Interviewer: What is the target, and where is its binding site?

Designer: It is an ESAT-6-like protein from Lactobacillaceae, possibly one domain of it, and the site lies along its helices. All structures and binding effects here are computed, and none is measured.

Interviewer: The target sequence is: MTLIKMTPEQLRASATQYQRGSQSITEVLNQLTRTQQEIESDWQGHGFDRFNQEFQELSPKIRQFAELLEEINHKLNQSADAMDQTDQQIASQF

The starting minibinder, 64 residues long, is: DDMEEDDSDEELEALMNEYASIVKKLVENGKHTPRAGFFLAYILYLAGYGKIAKRIYEVIKKLQ

Modelled complex:
């Protein structure tokens, strides 16, 4: 008994959620980059230097996470396409 | 128990678990520090994924 199997439709719906997540993360990160430039011009001191350093170190890791979500999106769509293709091949044999 | 009315909670819960699992693996494998995980939770909170952000925060906190 197979308890968890995803249809092509379910795979594509899941893929869409990963793509949307990636896009939203990227947009916020771009927004924070612009806001960080505004904070830098208005804020002085040791506390800001540490915040800016961590932001510069962590932003690439967050972009890497968004890229991973895009990769999952592609793999899920590819799996759905493969299932559709197999179903078409089976149906054509009858 | 008392969340019977909100059918979207099951779909959101599944998404929260998937995001949290990805982040947990990244921290466990040394690809991300716990600080990077907390920063990602903050980014997700700002992106409108507050429930996902809270789940990720809780997962990273338990790893410490």
């Amino acid at each position: 008994m197979t308890l968890i199997k995803m249809t092509p439709e379910q795979l594509r719906a899941s893929a869409t959620q990963y793509q949307r997540g990636s896009q939203s993360i990227t947009e916020v990160l771009n927004q924070l980059t612009r806001t960080q430039q505004e904070i830098e011009s208005d804020w002085q001191g040791h506390g800001f230097d540490r915040f800016n350093q961590e932001f510069q170190e962590l932003s690439p890791k967050i972009r890497q996470f968004a890229e991973l979500l895009e990769e999952i999106n592609h793999k899920l769509n590819q799996s759905a396409d493969a299932m559709d293709q197999t179903d078409q091949q089976i149906a054509s044999q009858f | 128990d008392d969340m019977e009315e909100d059918d979207s909670d099951e779909e959101l819960e599944a998404l929260m678990n998937e995001y949290a699992s990805i982040v947990k693996k990244l921290v466990e494998n040394g690809k991300h520090t716990p600080r990077a995980g907390f920063f990602l939770a903050y980014i997700l909170y700002l992106a409108g994924y507050g429930k996902i952000a809270k789940r990720i925060y809780e997962v990273i906190k338990k790893l410490q």

Each design makes swaps in the parent, the best binder so far. What happens with leucine in place of Tyr19, in the binder's first helix?

Designer: It scores below the parent, so tyrosine stays. Neither binder has a reliable position on the target, so contacts cannot explain the difference.

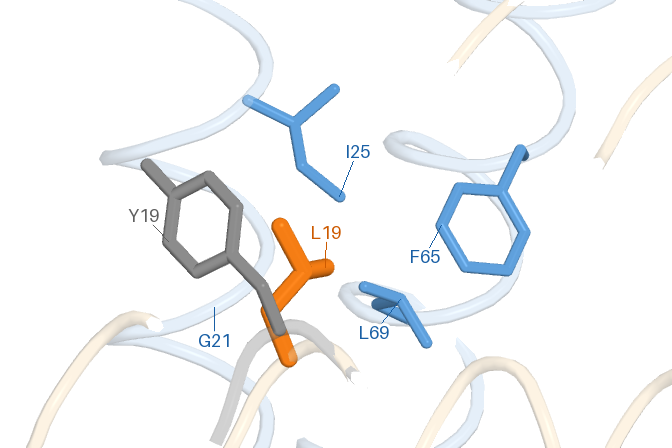
Leucine (orange) in place of Tyr19 (gray), with the old binder overlaid on the new pose and target Gly21, Ile25, Phe65 and Leu69 in blue. In every panel, a dashed line is a polar contact in that particular model; the discussion ignores those that don't recur across predictions.

Interviewer: And alanine in place of Val23, in the same helix?

Designer: The modelled interface improves, and this becomes the parent. The binder now takes a defined position, with Ala23 just grazing target Phe65. A smaller side chain may let the helix settle closer.

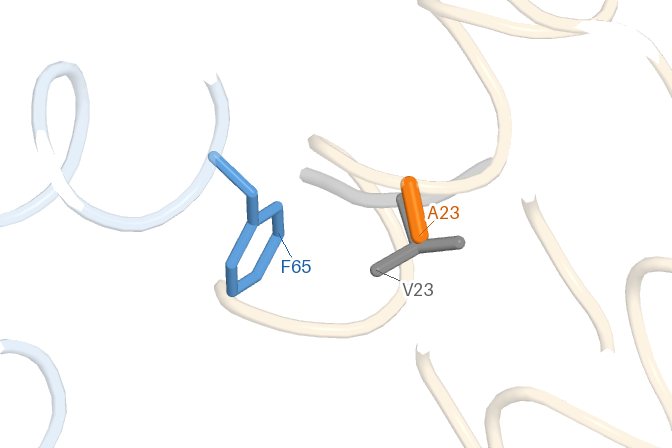
Alanine in place of Val23, beside target Phe65.

Interviewer: What about serine in place of Ala36, in the second helix?

Designer: The predicted effect is negative. Ala36 rests against target Lys61, whereas serine leaves the docking uncertain. Its hydroxyl may be awkward to bury there.

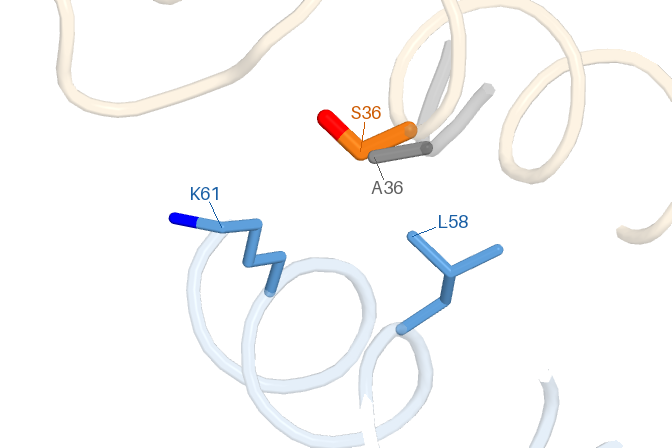
Serine in place of Ala36, near target Leu58 and Lys61.

Interviewer: And aspartate in place of Lys31, in the loop between those helices?

Designer: It comes out behind in the prediction. Lys31 hydrogen-bonds through its backbone to target Lys61, and the variant has no dependable placement. Aspartate has the same backbone atoms, but may favor another loop shape.

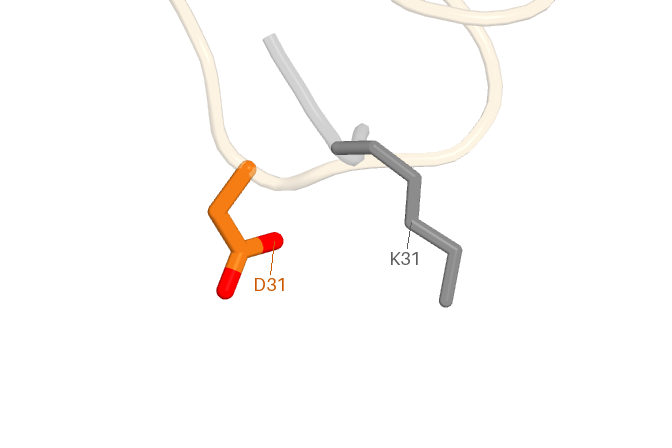
Aspartate in place of Lys31, overlaid on the earlier pose, with no target residue close enough to draw.

Interviewer: How does leucine in place of Phe39 fare, in the second helix?

Designer: Predicted binding is much weaker. Phe39 nestles among target Phe55, Leu58 and Ile62, and with leucine no clear arrangement emerges. Leucine is hydrophobic too, but probably cannot cover the patch as the ring does.

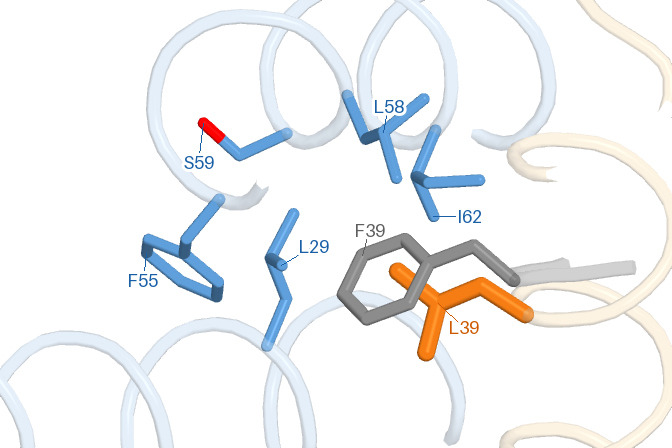
Leucine in place of Phe39, near target Phe55, Leu58 and Ile62.

Interviewer: And lysine in place of Tyr49, in the loop after that helix?

Designer: The modelled interface deteriorates sharply. Tyr49 lies over target Gly21, while the lysine design cannot be placed reliably. Glycine leaves an open spot on a helix, which plausibly suits a flat ring better than a flexible, charged chain.

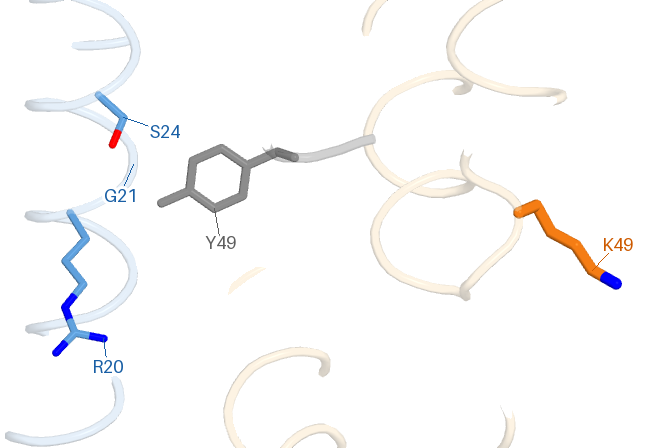
Lysine in place of Tyr49, overlaid on the earlier pose near target Arg20, Gly21 and Ser24.

Interviewer: What does leucine in place of Asp7 do, in the opening loop?

Designer: Predicted binding is much stronger, and the swap joins Ala23 in the parent. Asp7 has no consistent partner, but Leu7 leans on target Gln17, and binder Asp6 gains a salt bridge to target Arg20. The leucine may anchor the loop so that those charges meet.

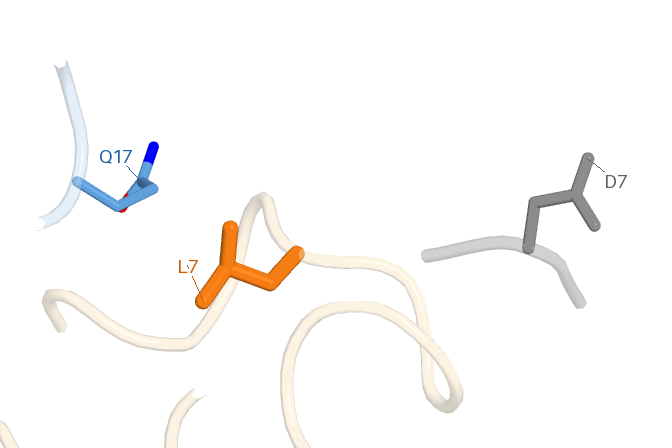
Leucine in place of Asp7, beside target Gln17, with the old binder overlaid on the new pose.

Interviewer: And tryptophan in place of Ile22, in the first helix?

Designer: It scores far below the parent. Ile22 fits against target Phe65 and Ile72, and tryptophan leaves the binder's position unresolved. The double ring is probably too bulky.

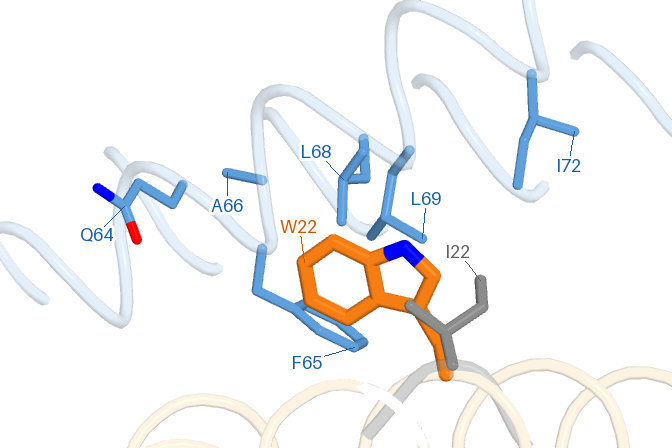
Tryptophan in place of Ile22, overlaid on the earlier pose near target Phe65, Leu68 and Ile72.

Interviewer: What about methionine in place of Ile43, in the second helix?

Designer: The predicted effect is strongly negative. Ile43 touches target Ile25, Val28, Leu29 and Ile62. Methionine trades Ile25 for target Leu32, and binder His32 loses its hydrogen bond to the backbone of target Lys61. The longer, unbranched chain may shift how the binder sits.

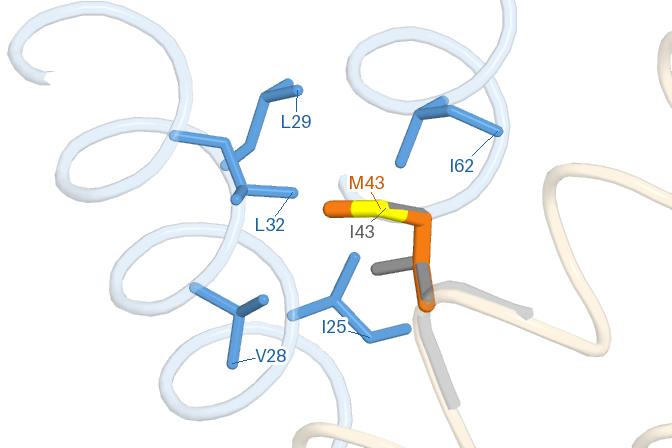
Methionine in place of Ile43, among target Ile25, Val28, Leu29, Leu32 and Ile62.

Interviewer: And tyrosine in place of Arg35, earlier in that helix?

Designer: It falls far behind in the prediction. Arg35 lies along target Glu54 and Leu58, and with tyrosine the docking is doubtful. A flexible, positive side chain likely suits that acidic neighbor better than a neutral ring.

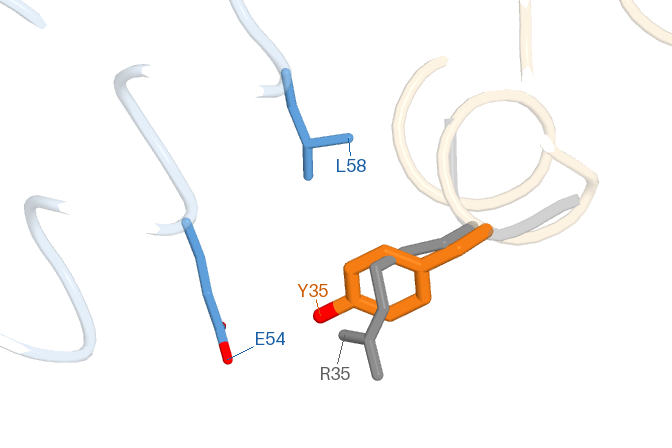
Tyrosine in place of Arg35, near target Glu54 and Leu58.

Interviewer: Suppose a design has aspartate in place of Met3, in the opening loop, and valine in place of Ile22?

Designer: Predicted binding is weaker. Met3 brushes target Arg20 and Ser24, and aspartate only Ser24. Val22 keeps target Phe65 but exchanges Ile72 for Leu68, while binder Leu26 also reaches Phe65. Valine may be too short, though neither swap is tested alone.

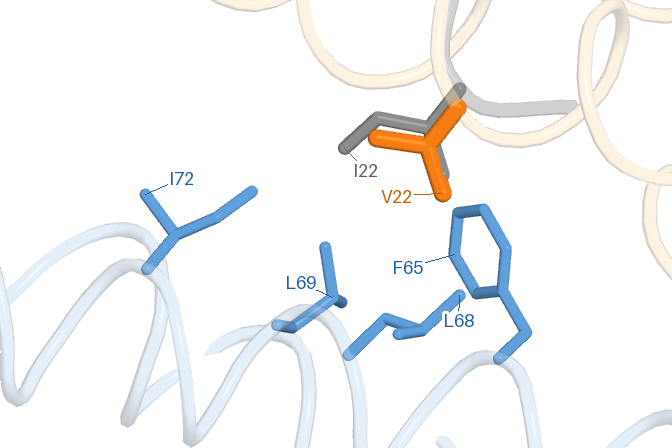
Valine in place of Ile22, near target Phe65, Leu68 and Ile72.

Interviewer: And alanine in place of Asp6, with phenylalanine in place of Tyr19?

Designer: The modelled interface deteriorates greatly, leaving no trustworthy placement. In the parent, Asp6 pairs with target Arg20, while Tyr19 hydrogen-bonds to the backbone of target Gln17 and presses against target Tyr18, Phe65 and Leu69. The swaps remove a charge and a hydroxyl, and either loss could matter.

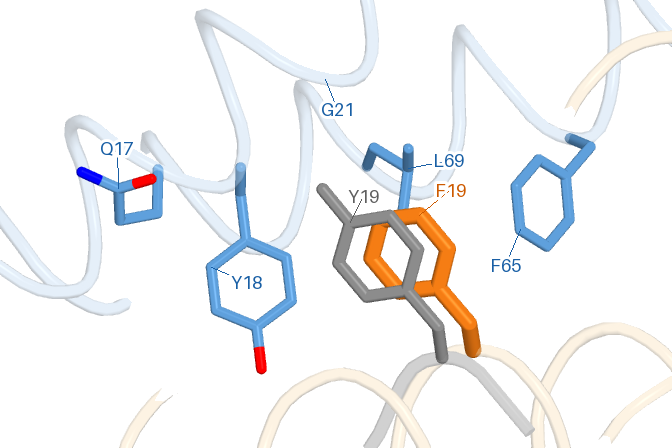
Phenylalanine in place of Tyr19, near target Gln17, Tyr18, Phe65 and Leu69.

Interviewer: How about valine in place of Leu40, in the second helix?

Designer: That design scores far below the parent. Leu40 spans target Ile62 and Phe65, and valine gives no settled complex. It has less reach and favors helices less, and either might contribute.

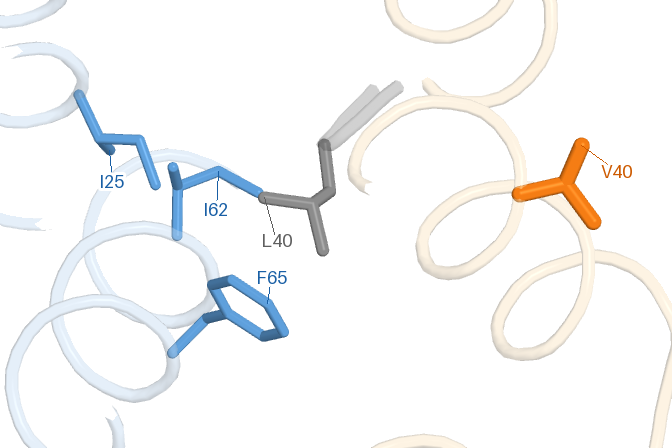
Valine in place of Leu40, overlaid on the earlier pose near target Ile25, Ile62 and Phe65.

Interviewer: And glutamine in place of Met3, with isoleucine in place of Tyr19?

Designer: Predicted binding is far weaker. Met3's light touch on the target and Tyr19's packing and hydrogen bond give way to uncertain docking. I suspect the tyrosine, since every design replacing it falls behind, but this pair cannot separate the causes.

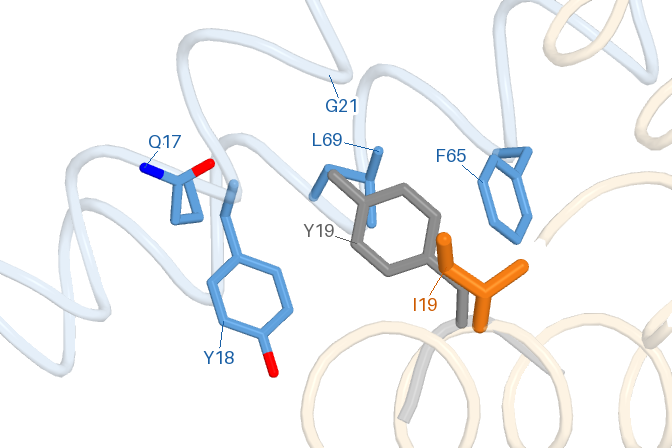
Isoleucine in place of Tyr19, overlaid on the earlier pose near target Gln17, Tyr18, Phe65 and Leu69.

Interviewer: What about valine in place of Glu18, in the first helix, with methionine in place of Phe39?

Designer: The predicted effect is strongly negative, and the binder's position becomes unclear. Glu18 only skims target Tyr18, whereas Phe39 covers target Phe55, Leu58 and Ile62. Blaming the lost ring would fit the leucine result at position 39, though valine may also cost something.

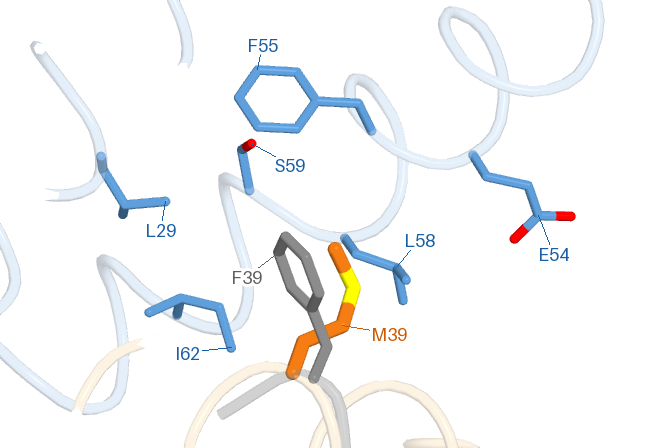
Methionine in place of Phe39, overlaid on the earlier pose near target Phe55, Leu58 and Ile62.

Interviewer: And aspartate in place of Glu18, by itself?

Designer: It scores about level with the parent, which stays. Aspartate turns a glancing contact with target Tyr18 into packing and a hydrogen bond, so an added contact need not strengthen predicted binding.

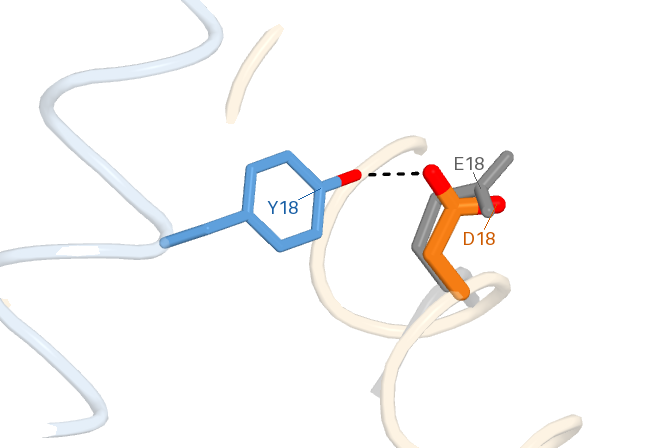
Aspartate in place of Glu18, beside target Tyr18.

Interviewer: What happens with lysine in place of Leu26, late in the first helix?

Designer: It comes out far behind in the prediction. Leu26 meets target Leu68, while the lysine design finds no convincing fit. A charge is probably unwelcome against that nonpolar surface.

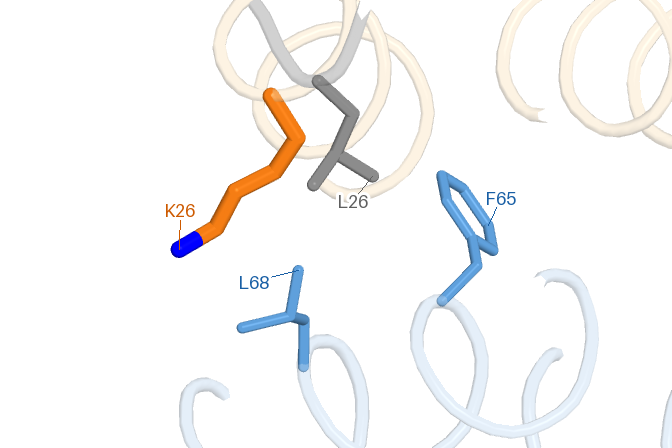
Lysine in place of Leu26, overlaid on the earlier pose near target Phe65 and Leu68.

Interviewer: And isoleucine in place of Leu44, in the second helix?

Designer: The modelled interface deteriorates. Isoleucine keeps leucine's contact with target Ile25 and adds Phe65. Binder Ile22 gains target Leu68, and binder Leu26 gains target Gln64 and Phe65. However, binder His32 loses its packing against target Lys61 and its hydrogen bonds to that residue's backbone and to Gln64. Those losses may outweigh the new packing.

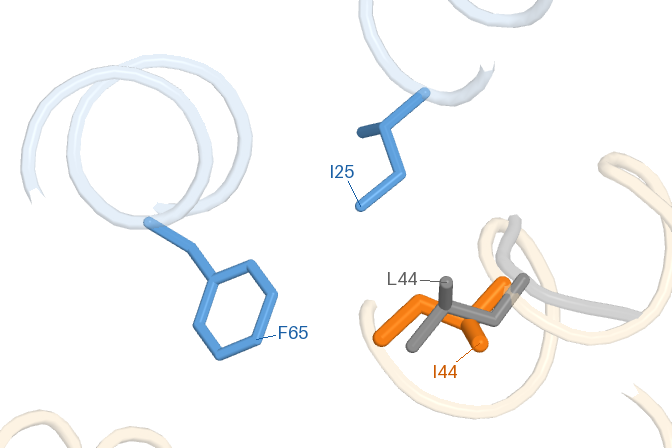
Isoleucine in place of Leu44, near target Ile25 and Phe65.

Interviewer: What about serine in place of Glu18, with arginine in place of Lys51, in the third helix?

Designer: The predicted effect is positive, and both swaps are kept. Where glutamate only skims target Tyr18, serine sits against it and forms a hydrogen bond. Neither residue at position 51 holds a steady target contact. Aspartate at 18 makes the same kinds of contact without a gain, so contacts do not explain this result, and neither swap can take sole credit.

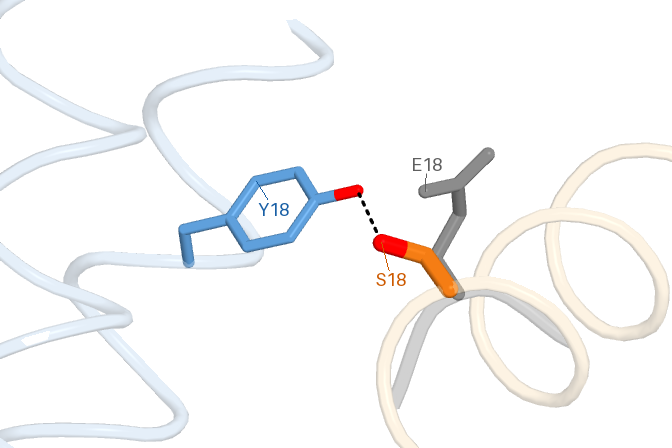
Serine in place of Glu18, beside target Tyr18.

Interviewer: Which design is best overall?

Designer: The one carrying Leu7, Ser18, Ala23 and Arg51, which scores far above the start in the prediction. Its sequence is: DDMEEDLSDEELEALMNSYASIAKKLVENGKHTPRAGFFLAYILYLAGYGRIAKRIYEVIKKLQ

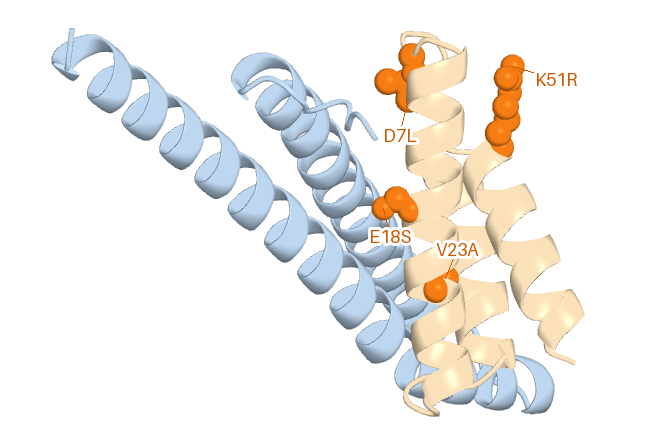
The whole final complex, with the target pale blue, the binder pale orange and side chains that differ from the start as orange spheres.

Interviewer: So what does this target want from a binder?

Designer: The predictions favor a closely fitted hydrophobic face on two helices. On the first, Tyr19 offers a ring to target Tyr18, Phe65 and Leu69 and a hydrogen bond to Gln17. Binder Ile22 and Leu26 supply medium-sized nonpolar chains, with a small alanine at 23. On the second, they favor alanine at 36, an aromatic ring at 39, and the particular shapes of Leu40, Ile43 and Leu44 against the surface around target Ile25, Ile62 and Phe65.

Around that core, they favor binder Leu7 against target Gln17, binder Tyr49 over target Gly21, and complementary charges, with binder Asp6 and Arg35 forming salt bridges to target Arg20 and Glu54. Serine at 18 is favored together with arginine at 51.

They disfavor great bulk at binder position 22, lysine at 26 or 49, losing the rings at 19 or 39, and changes that loosen the hold of the Lys31 and His32 loop on target Lys61 and Gln64. In the core, even a swap between similar hydrophobic residues can weaken predicted binding.